Designing a minibinder against a Larkinella DUF4249 family protein

The binder covers a surface of strands and loops on its target, a DUF4249 family protein from Larkinella, where exposed leucine and isoleucine side chains lie close to several lysines. The binder is a helical protein of 93 residues. All structures and outcomes here are computed, and none has been checked by experiment.

Target sequence: MKLKKYFILVFISLLGGCADRSFWVDDVSEKQTFIVKKSSPIPMIDPLVKVYVKGYLDGKALVYIPNGPGIIDDFYTIKLNKGYIKKGLSRAFTYQQFSIVYQPITAKSGHLEIDVDAP

Starting binder: SNEMAEVTKIAAKVYKHNTPEVAKEARKQLKKILPEEDISELMTIVQFLAEDDGNYTEDEALMAIGKTIAEIFDEGEEAAKKIAKELKKLVNQ

Backbone model:
Amino acid sequence: MKLKKYFILVFISLLGGCADRSFWVDDVSEKQTFIVKKSSPIPMIDPLVKVYVKGYLDGKALVYIPNGPGIIDDFYTIKLNKGYIKKGLSRAFTYQQFSIVYQPITAKSGHLEIDVDAP
Amino acid sequence: SNEMAEVTKIAAKVYKHNTPEVAKEARKQLKKILPEEDISELMTIVQFLAEDDGNYTEDEALMAIGKTIAEIFDEGEEAAKKIAKELKKLVNQ
């Protein structure tokens, strides 16, 4: 799979067990999309999705779960400012499969880890 | 294109005057030009940059907005630079 102008990156680990809840943003200057599947195939009544972001950025960026096709909703968005980052959000989200998008705004360098708990 | 120029003008207004009233009117105008996902992305980025906390320059903010608009219209870096220059002119009027 190759990244294009609108980068989409799918991380599936078949060898060590496909449970990668951690995503590294290798190039914080580029938009990246991570696909997440919930651990349980059974619909949940009140499923909490938790997203944690830590690292460092030299500018602004967003980490969000699109609410509908490509829609950015403040309720599902973590705003990232310049400096050291330790932020998260916890929201009920019923989709069995969803995207987490890292969107740089002015960030050009740094390192980020995105940890997801989607039971 | 004429649509890209109009989106640039609307973005400049939101950046300069980020109030609920201006944002609501901007979204109404953008609905005539862009699909909802592009409106969502543009407005989120512009409004976040308009909250400026002094950690980046106006030129950096306007270039980021210019890149966003260029991307929406499937344009490249040269268009982004041209849009950023137009934004600077509009914002500083």

Each design makes one or more swaps in the template, the best binder so far, and is compared with it. The starting binder is the first template.

1. What do E37V in helix 3, N55Y in the loop after it and E71V in helix 4 do together?

Result: The design is expected to reduce affinity. In the template, binder Glu37 rests on target Gly70 and binder Asn55 on target Lys82, while binder Glu71 has no lasting contact. All three polar side chains become more hydrophobic, and the complex can no longer be modelled reliably. No single swap can be blamed.

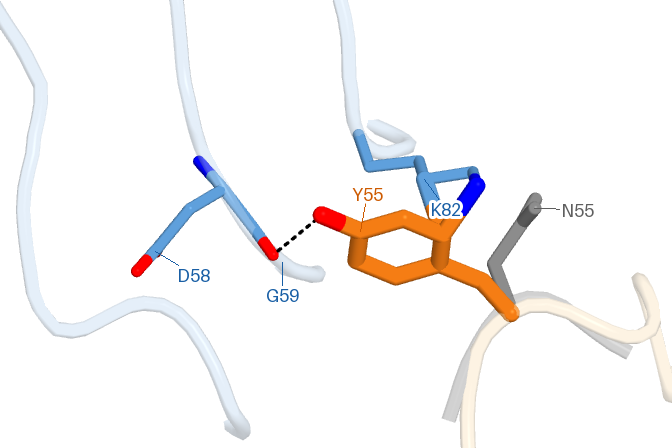
N55Y near target Asp58, Gly59 and Lys82, with the old side chain gray, the new one orange and target residues blue. Dashes in these pictures mark polar contacts in a single prediction; only those that persist from model to model count as bonds in the text.

2. What if E51R reverses a charge in the loop after helix 3?

Result: Predicted affinity is essentially unchanged, so the template stays. Binder Glu51 forms a salt bridge with target Lys79, which arginine cannot do. The binder sits differently, with Arg51 hydrogen-bonding to the backbone of target Ile72, and this new arrangement may offset the loss.

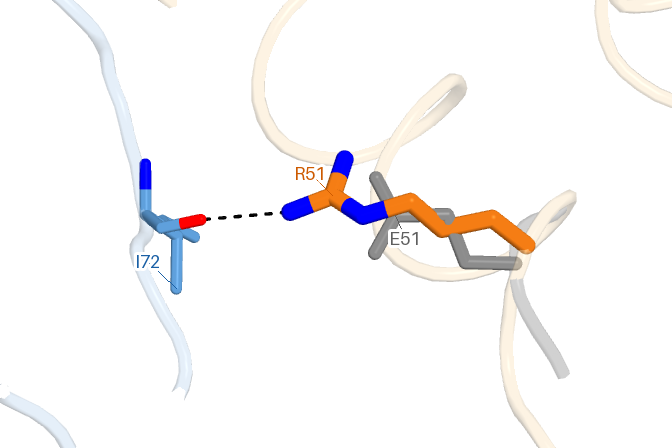
E51R near target Ile72, with the old binder laid onto the new pose.

3. How does the binder fare with F48Y and L49W in helix 3, plus E71K in helix 4?

Result: The predicted effect is strongly negative. Binder Phe48 lies against target Lys60, Leu62, Lys79, Asn81 and Ile105, and binder Leu49 also touches Ile105. No dependable pose emerges after the swaps. An added hydroxyl and a bulky indole may crowd this patch, though the charge reversal could contribute.

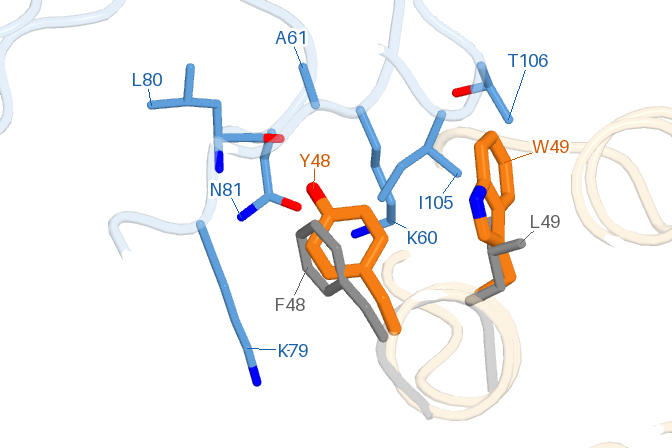
F48Y and L49W, laid onto the template's pose, near target Lys60, Asn81 and Ile105.

4. What follows from combining E41D in helix 3 with the loop swaps E51R and Y56A?

Result: Affinity is expected to fall. Binder Glu41 only grazes target Lys31, Ile72 and Gln103, while binder Glu51 pairs with target Lys79 and binder Tyr56 leans on target Lys60. The new binder's placement is uncertain. Since E51R alone is neutral, the shorter side chains at 41 and 56, or the combination, are likelier causes.

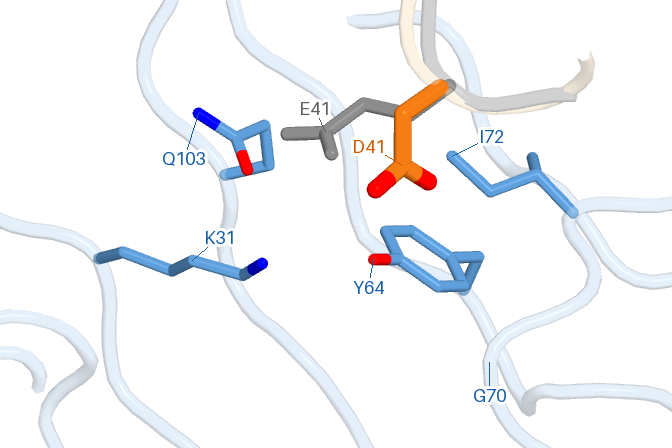
E41D, laid onto the template's pose, near target Lys31, Ile72 and Gln103.

5. What does E37F in helix 3 do alone?

Result: This swap is expected to reduce affinity. Binder Glu37 lies against target Gly70, and with phenylalanine there the binding mode becomes unclear. A glycine in a loop probably offers a hydrophobic side chain little to grip, which would also fit the design containing E37V.

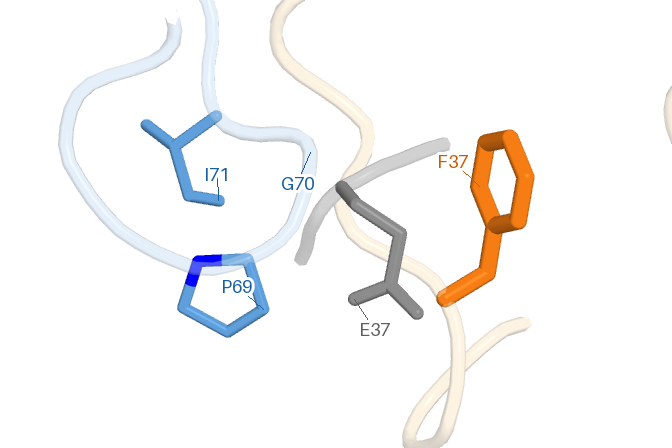
E37F, laid onto the template's pose, near target Pro69, Gly70 and Ile71.

6. Does D74E, in a binder loop following helix 4, make a difference?

Result: The predicted effect is neutral, and the template is retained. The swap keeps the charge and adds one methylene group, and neither side chain engages the target consistently.

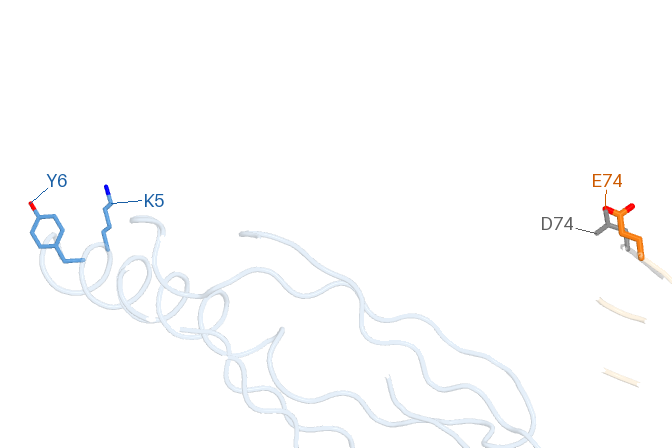
D74E with target Lys5 and Tyr6.

7. What happens with S40V in helix 3?

Result: The predicted effect is negative. Binder Ser40 touches target Ile71 and hydrogen-bonds to the backbone of target Ile72. Valine is larger and has no hydroxyl, and the design finds no convincing pose. Despite the nearby isoleucines, this spot appears to suit a small hydrogen-bond partner.

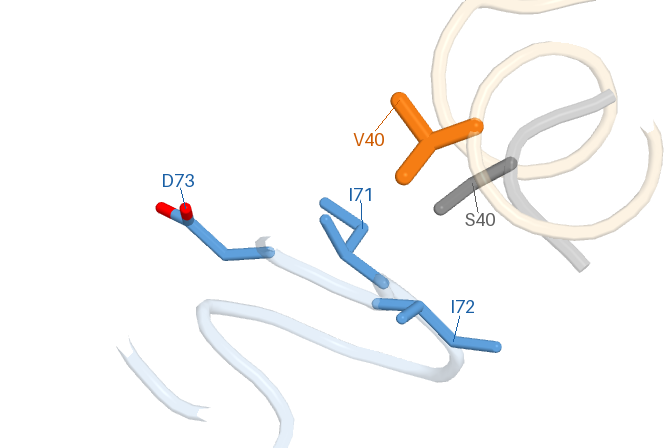
S40V near target Ile71, Ile72 and Asp73.

8. And T44M, one turn further along helix 3?

Result: The swap is expected to enhance affinity, and this design becomes the template. Binder Thr44 reaches only target Ile72, whereas Met44 also meets target Leu62, Asp74 and Thr77. The longer, flexible, nonpolar side chain plausibly fills space that threonine leaves open.

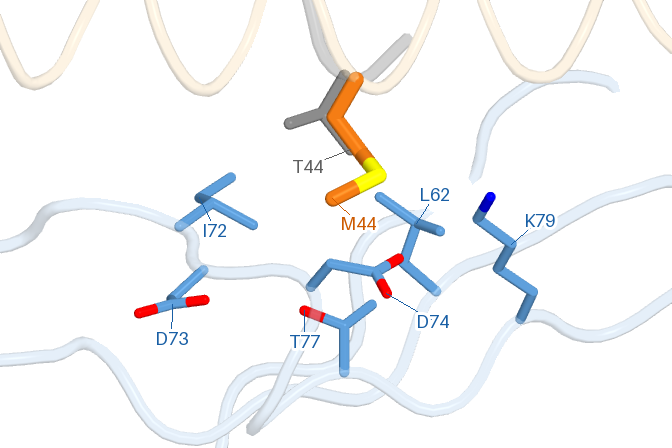
T44M among target Leu62, Ile72, Asp74 and Thr77.

9. What does the neighbouring swap I45R do?

Result: It is expected to reduce affinity sharply. Binder Ile45 sits against target Ile105, a pairing of two hydrophobic side chains. With arginine, no reliable complex is predicted, probably because burying a charge against this nonpolar surface is costly.

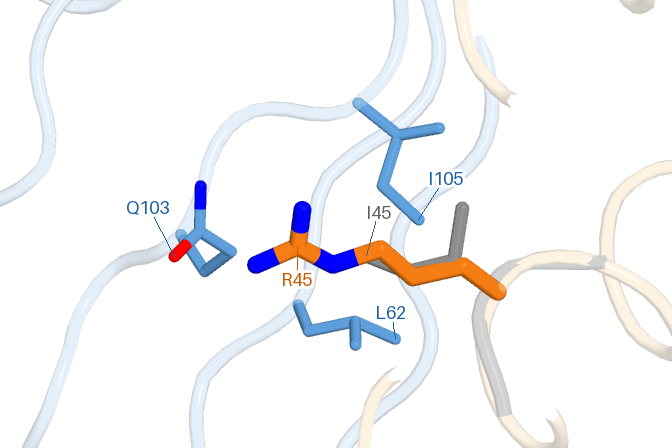
I45R near target Leu62, Gln103 and Ile105.

10. How does E71Y in helix 4 affect the design?

Result: The predicted effect is negative. Neither glutamate nor tyrosine at binder position 71 holds a steady contact with the target. Elsewhere, binder Glu37 picks up contact with target Gly70. These contacts do not explain the decline.

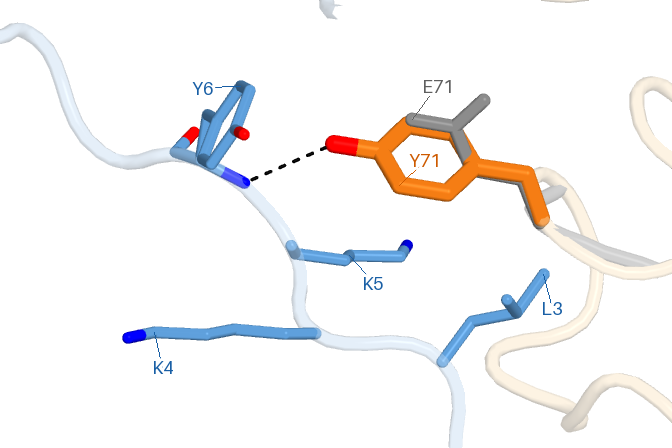
E71Y with target Leu3, Lys4, Lys5 and Tyr6, the old binder laid onto the new pose.

11. What comes of N55S in the loop after helix 3?

Result: The predicted effect is strongly positive, making this the new template. Binder Ser55 touches target Lys82 just as asparagine does, and the gains appear nearby. The backbones of binder Phe48 and Glu51 now hydrogen-bond to target Lys60, and binder Asp53 packs against it. The smaller side chain may let the loop settle around that lysine.

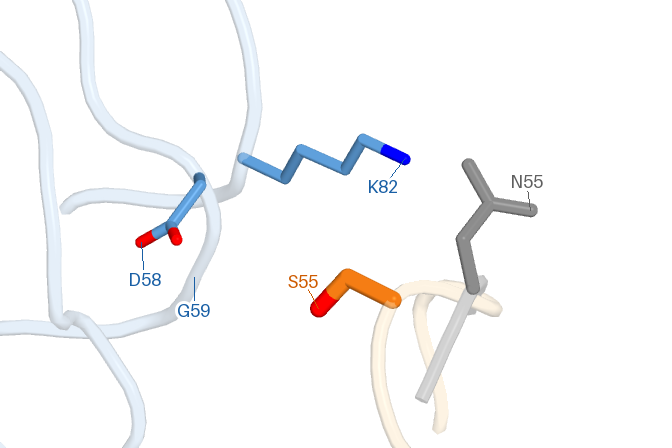
N55S near target Asp58, Gly59 and Lys82.

12. What if helix 3 takes I45D, F48N and L49Q at once?

Result: A large drop in affinity is expected. Binder Ile45, Phe48 and Leu49 all meet target Ile105, and Phe48 also spans target Lys60, Leu62, Lys79, Leu80 and Asn81. With all three made polar, the binder has no well-defined placement. Loss of the hydrophobic cluster is the likely reason, though the swaps cannot be weighed separately.

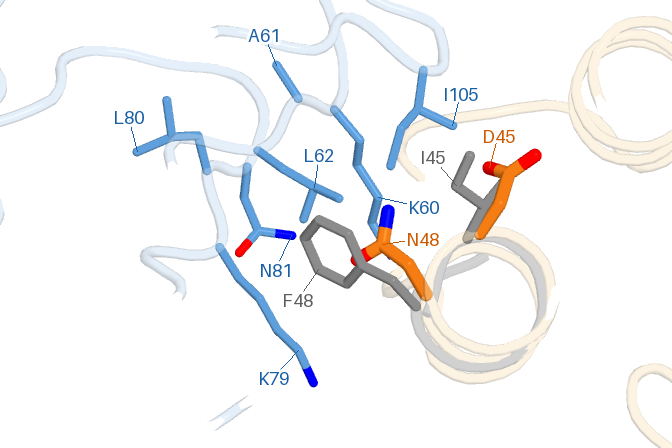
F48N and I45D, laid onto the template's pose, near target Lys60, Leu62 and Ile105.

13. What is the joint effect of E6K in helix 1, M44T in helix 3 and Y56V in the loop?

Result: Predicted affinity holds roughly level, and the template stays. Binder position 6 has no regular target contact either way. Thr44 touches target Leu62 and Ile72 but gives up methionine's reach to target Asp74 and Thr77. Val56 keeps tyrosine's packing on target Lys60 and Thr106, without its hydrogen bond to Lys60. The Lys60 contacts gained with N55S also disappear. The contacts do not show why these losses cost so little, but neither Met44 nor Tyr56 appears indispensable.

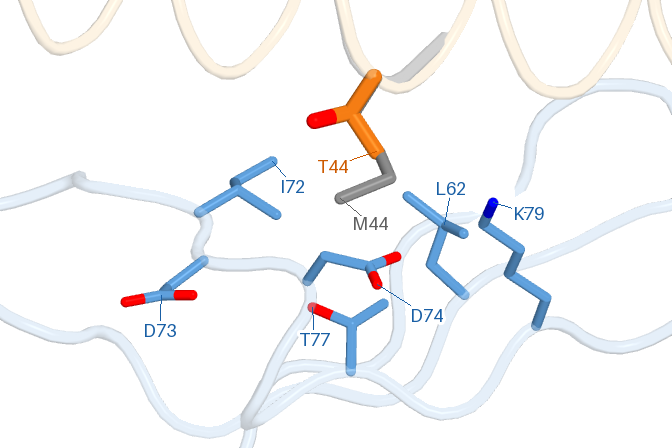
M44T among target Leu62, Ile72, Asp74 and Thr77.

14. How does the loop respond to S55Q?

Result: The predicted effect is large and negative. Binder Gln55 keeps serine's contact with target Lys82 and adds a hydrogen bond to its backbone. However, binder Phe48 and Glu51 lose their backbone bonds to target Lys60, and binder Asp53 trades packing on it for a salt bridge. The longer side chain may unsettle the loop, in keeping with serine's advantage over asparagine. The lost bonds are unlikely to be the whole cause, since design 13 loses them too.

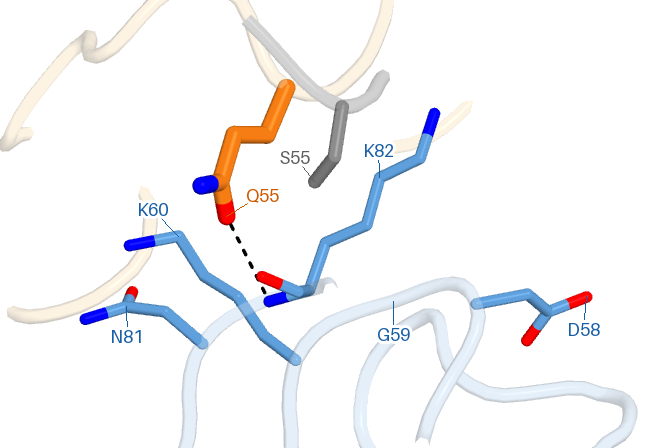
S55Q near target Lys60, Asn81 and Lys82.

15. What does E41N do in helix 3?

Result: It is expected to reduce affinity greatly. Like glutamate, binder Asn41 packs against target Ile72, and it adds hydrogen bonds to the backbone of target Gly70 and Ile72. Meanwhile binder Ser40 loses both its hydrogen bond and its packing with Ile72, and binder Glu36 leaves target Ile71. The shorter side chain seems to make its bonds at its neighbours' expense.

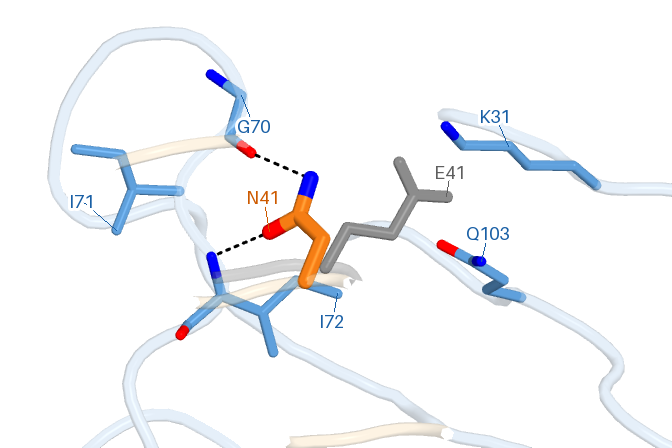
E41N near target Gly70, Ile71 and Ile72.

16. What about Y56W in the loop?

Result: Predicted affinity falls steeply. Binder Tyr56 hydrogen-bonds to target Lys60 and lies against both it and target Thr106, whereas Trp56 touches only Thr106. The Lys60 contacts gained with N55S vanish too. Valine in design 13 still touches Lys60, so the trouble may be a ring too bulky to fit beside that lysine.

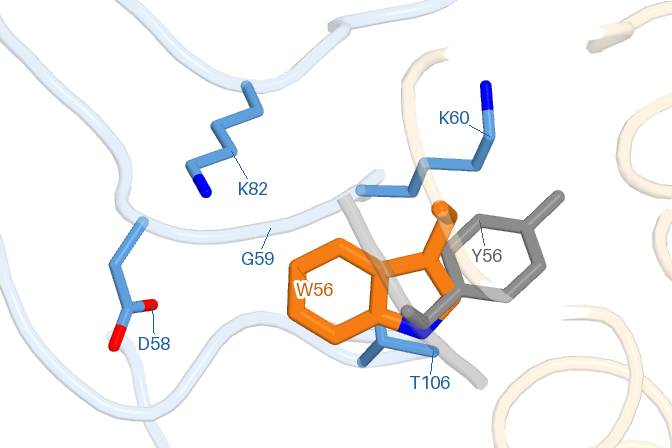
Y56W near target Lys60 and Thr106.

17. How do I45A, F48W and L49Q in helix 3 work together?

Result: The predicted effect is heavily negative. The three binder side chains that cover target Ile105 become smaller, larger and polar, respectively, and no trustworthy pose remains. Keeping an aromatic ring at 48 is not enough in this combination, although the individual swaps are not isolated.

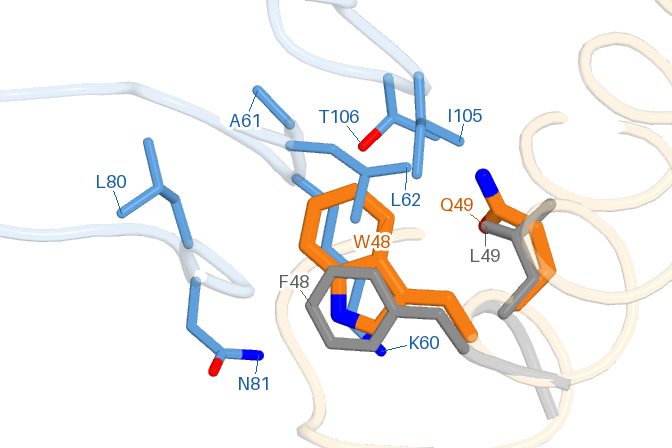
F48W and L49Q, laid onto the template's pose, near target Lys60, Leu62 and Ile105.

18. What happens with V22T in helix 2, E36K in helix 3 and Y56H in the loop?

Result: The design is expected to enhance affinity and becomes the template. Binder position 22 has no persistent target contact before or after, and Lys36 touches target Ile71 as glutamate does. His56 preserves tyrosine's hydrogen bond to target Lys60 and its packing on Lys60 and Thr106. Binder Ser55 gains contact with Lys60 and a hydrogen bond to the backbone of target Lys82. Binder Asp53 forms a salt bridge with Lys60, while losing its packing there and a hydrogen bond to target Asn81. The smaller ring may help the loop adjust, but the credit belongs to the three swaps jointly.

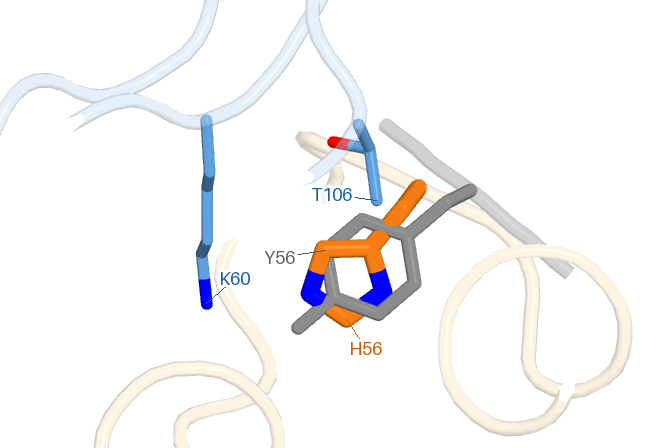
Y56H near target Lys60 and Thr106.

Design 18 is the best overall. It carries V22T, E36K, T44M, N55S and Y56H, has a confidently modelled interface, and is expected to bind much more strongly than the starting binder.

Final binder: SNEMAEVTKIAAKVYKHNTPETAKEARKQLKKILPKEDISELMMIVQFLAEDDGSHTEDEALMAIGKTIAEIFDEGEEAAKKIAKELKKLVNQ

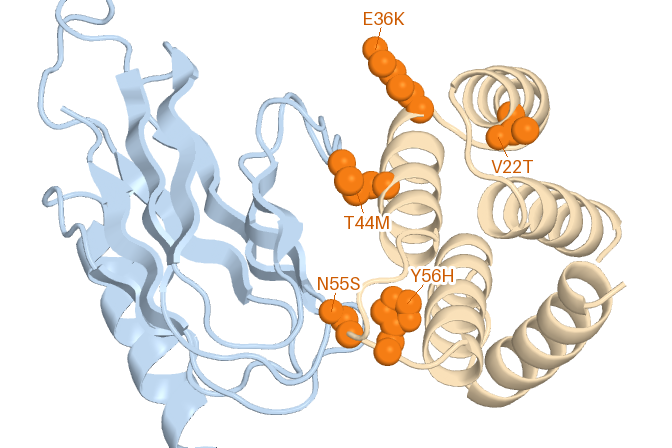
The final complex, with the target pale blue, the binder pale orange and side chains that differ from the start as orange spheres.

What does this target want from a binder? The predictions favor a hydrophobic centre on helix 3, with Ile45, Phe48 and Leu49 covering target Ile105 and a methionine at 44 reaching across target Leu62 to Thr77. Beside the target's Gly70 to Ile72 loop, they favor the binder's polar Glu37, Ser40 and Glu41. Around target Lys60, Lys79 and Lys82, they favor a binder loop with a small serine at 55 and a hydrogen-bonding ring no larger than tyrosine at 56. The acidic Glu51 and Asp53 complement those lysines, though position 51 tolerates arginine in a different pose.

The predictions argue against charging or broadly remodelling the hydrophobic centre, and against Phe37, Val40, Asn41, Gln55, Trp56 or Tyr71 in the binder. They also caution against valuing a new hydrogen bond when neighbouring contacts are lost along with it.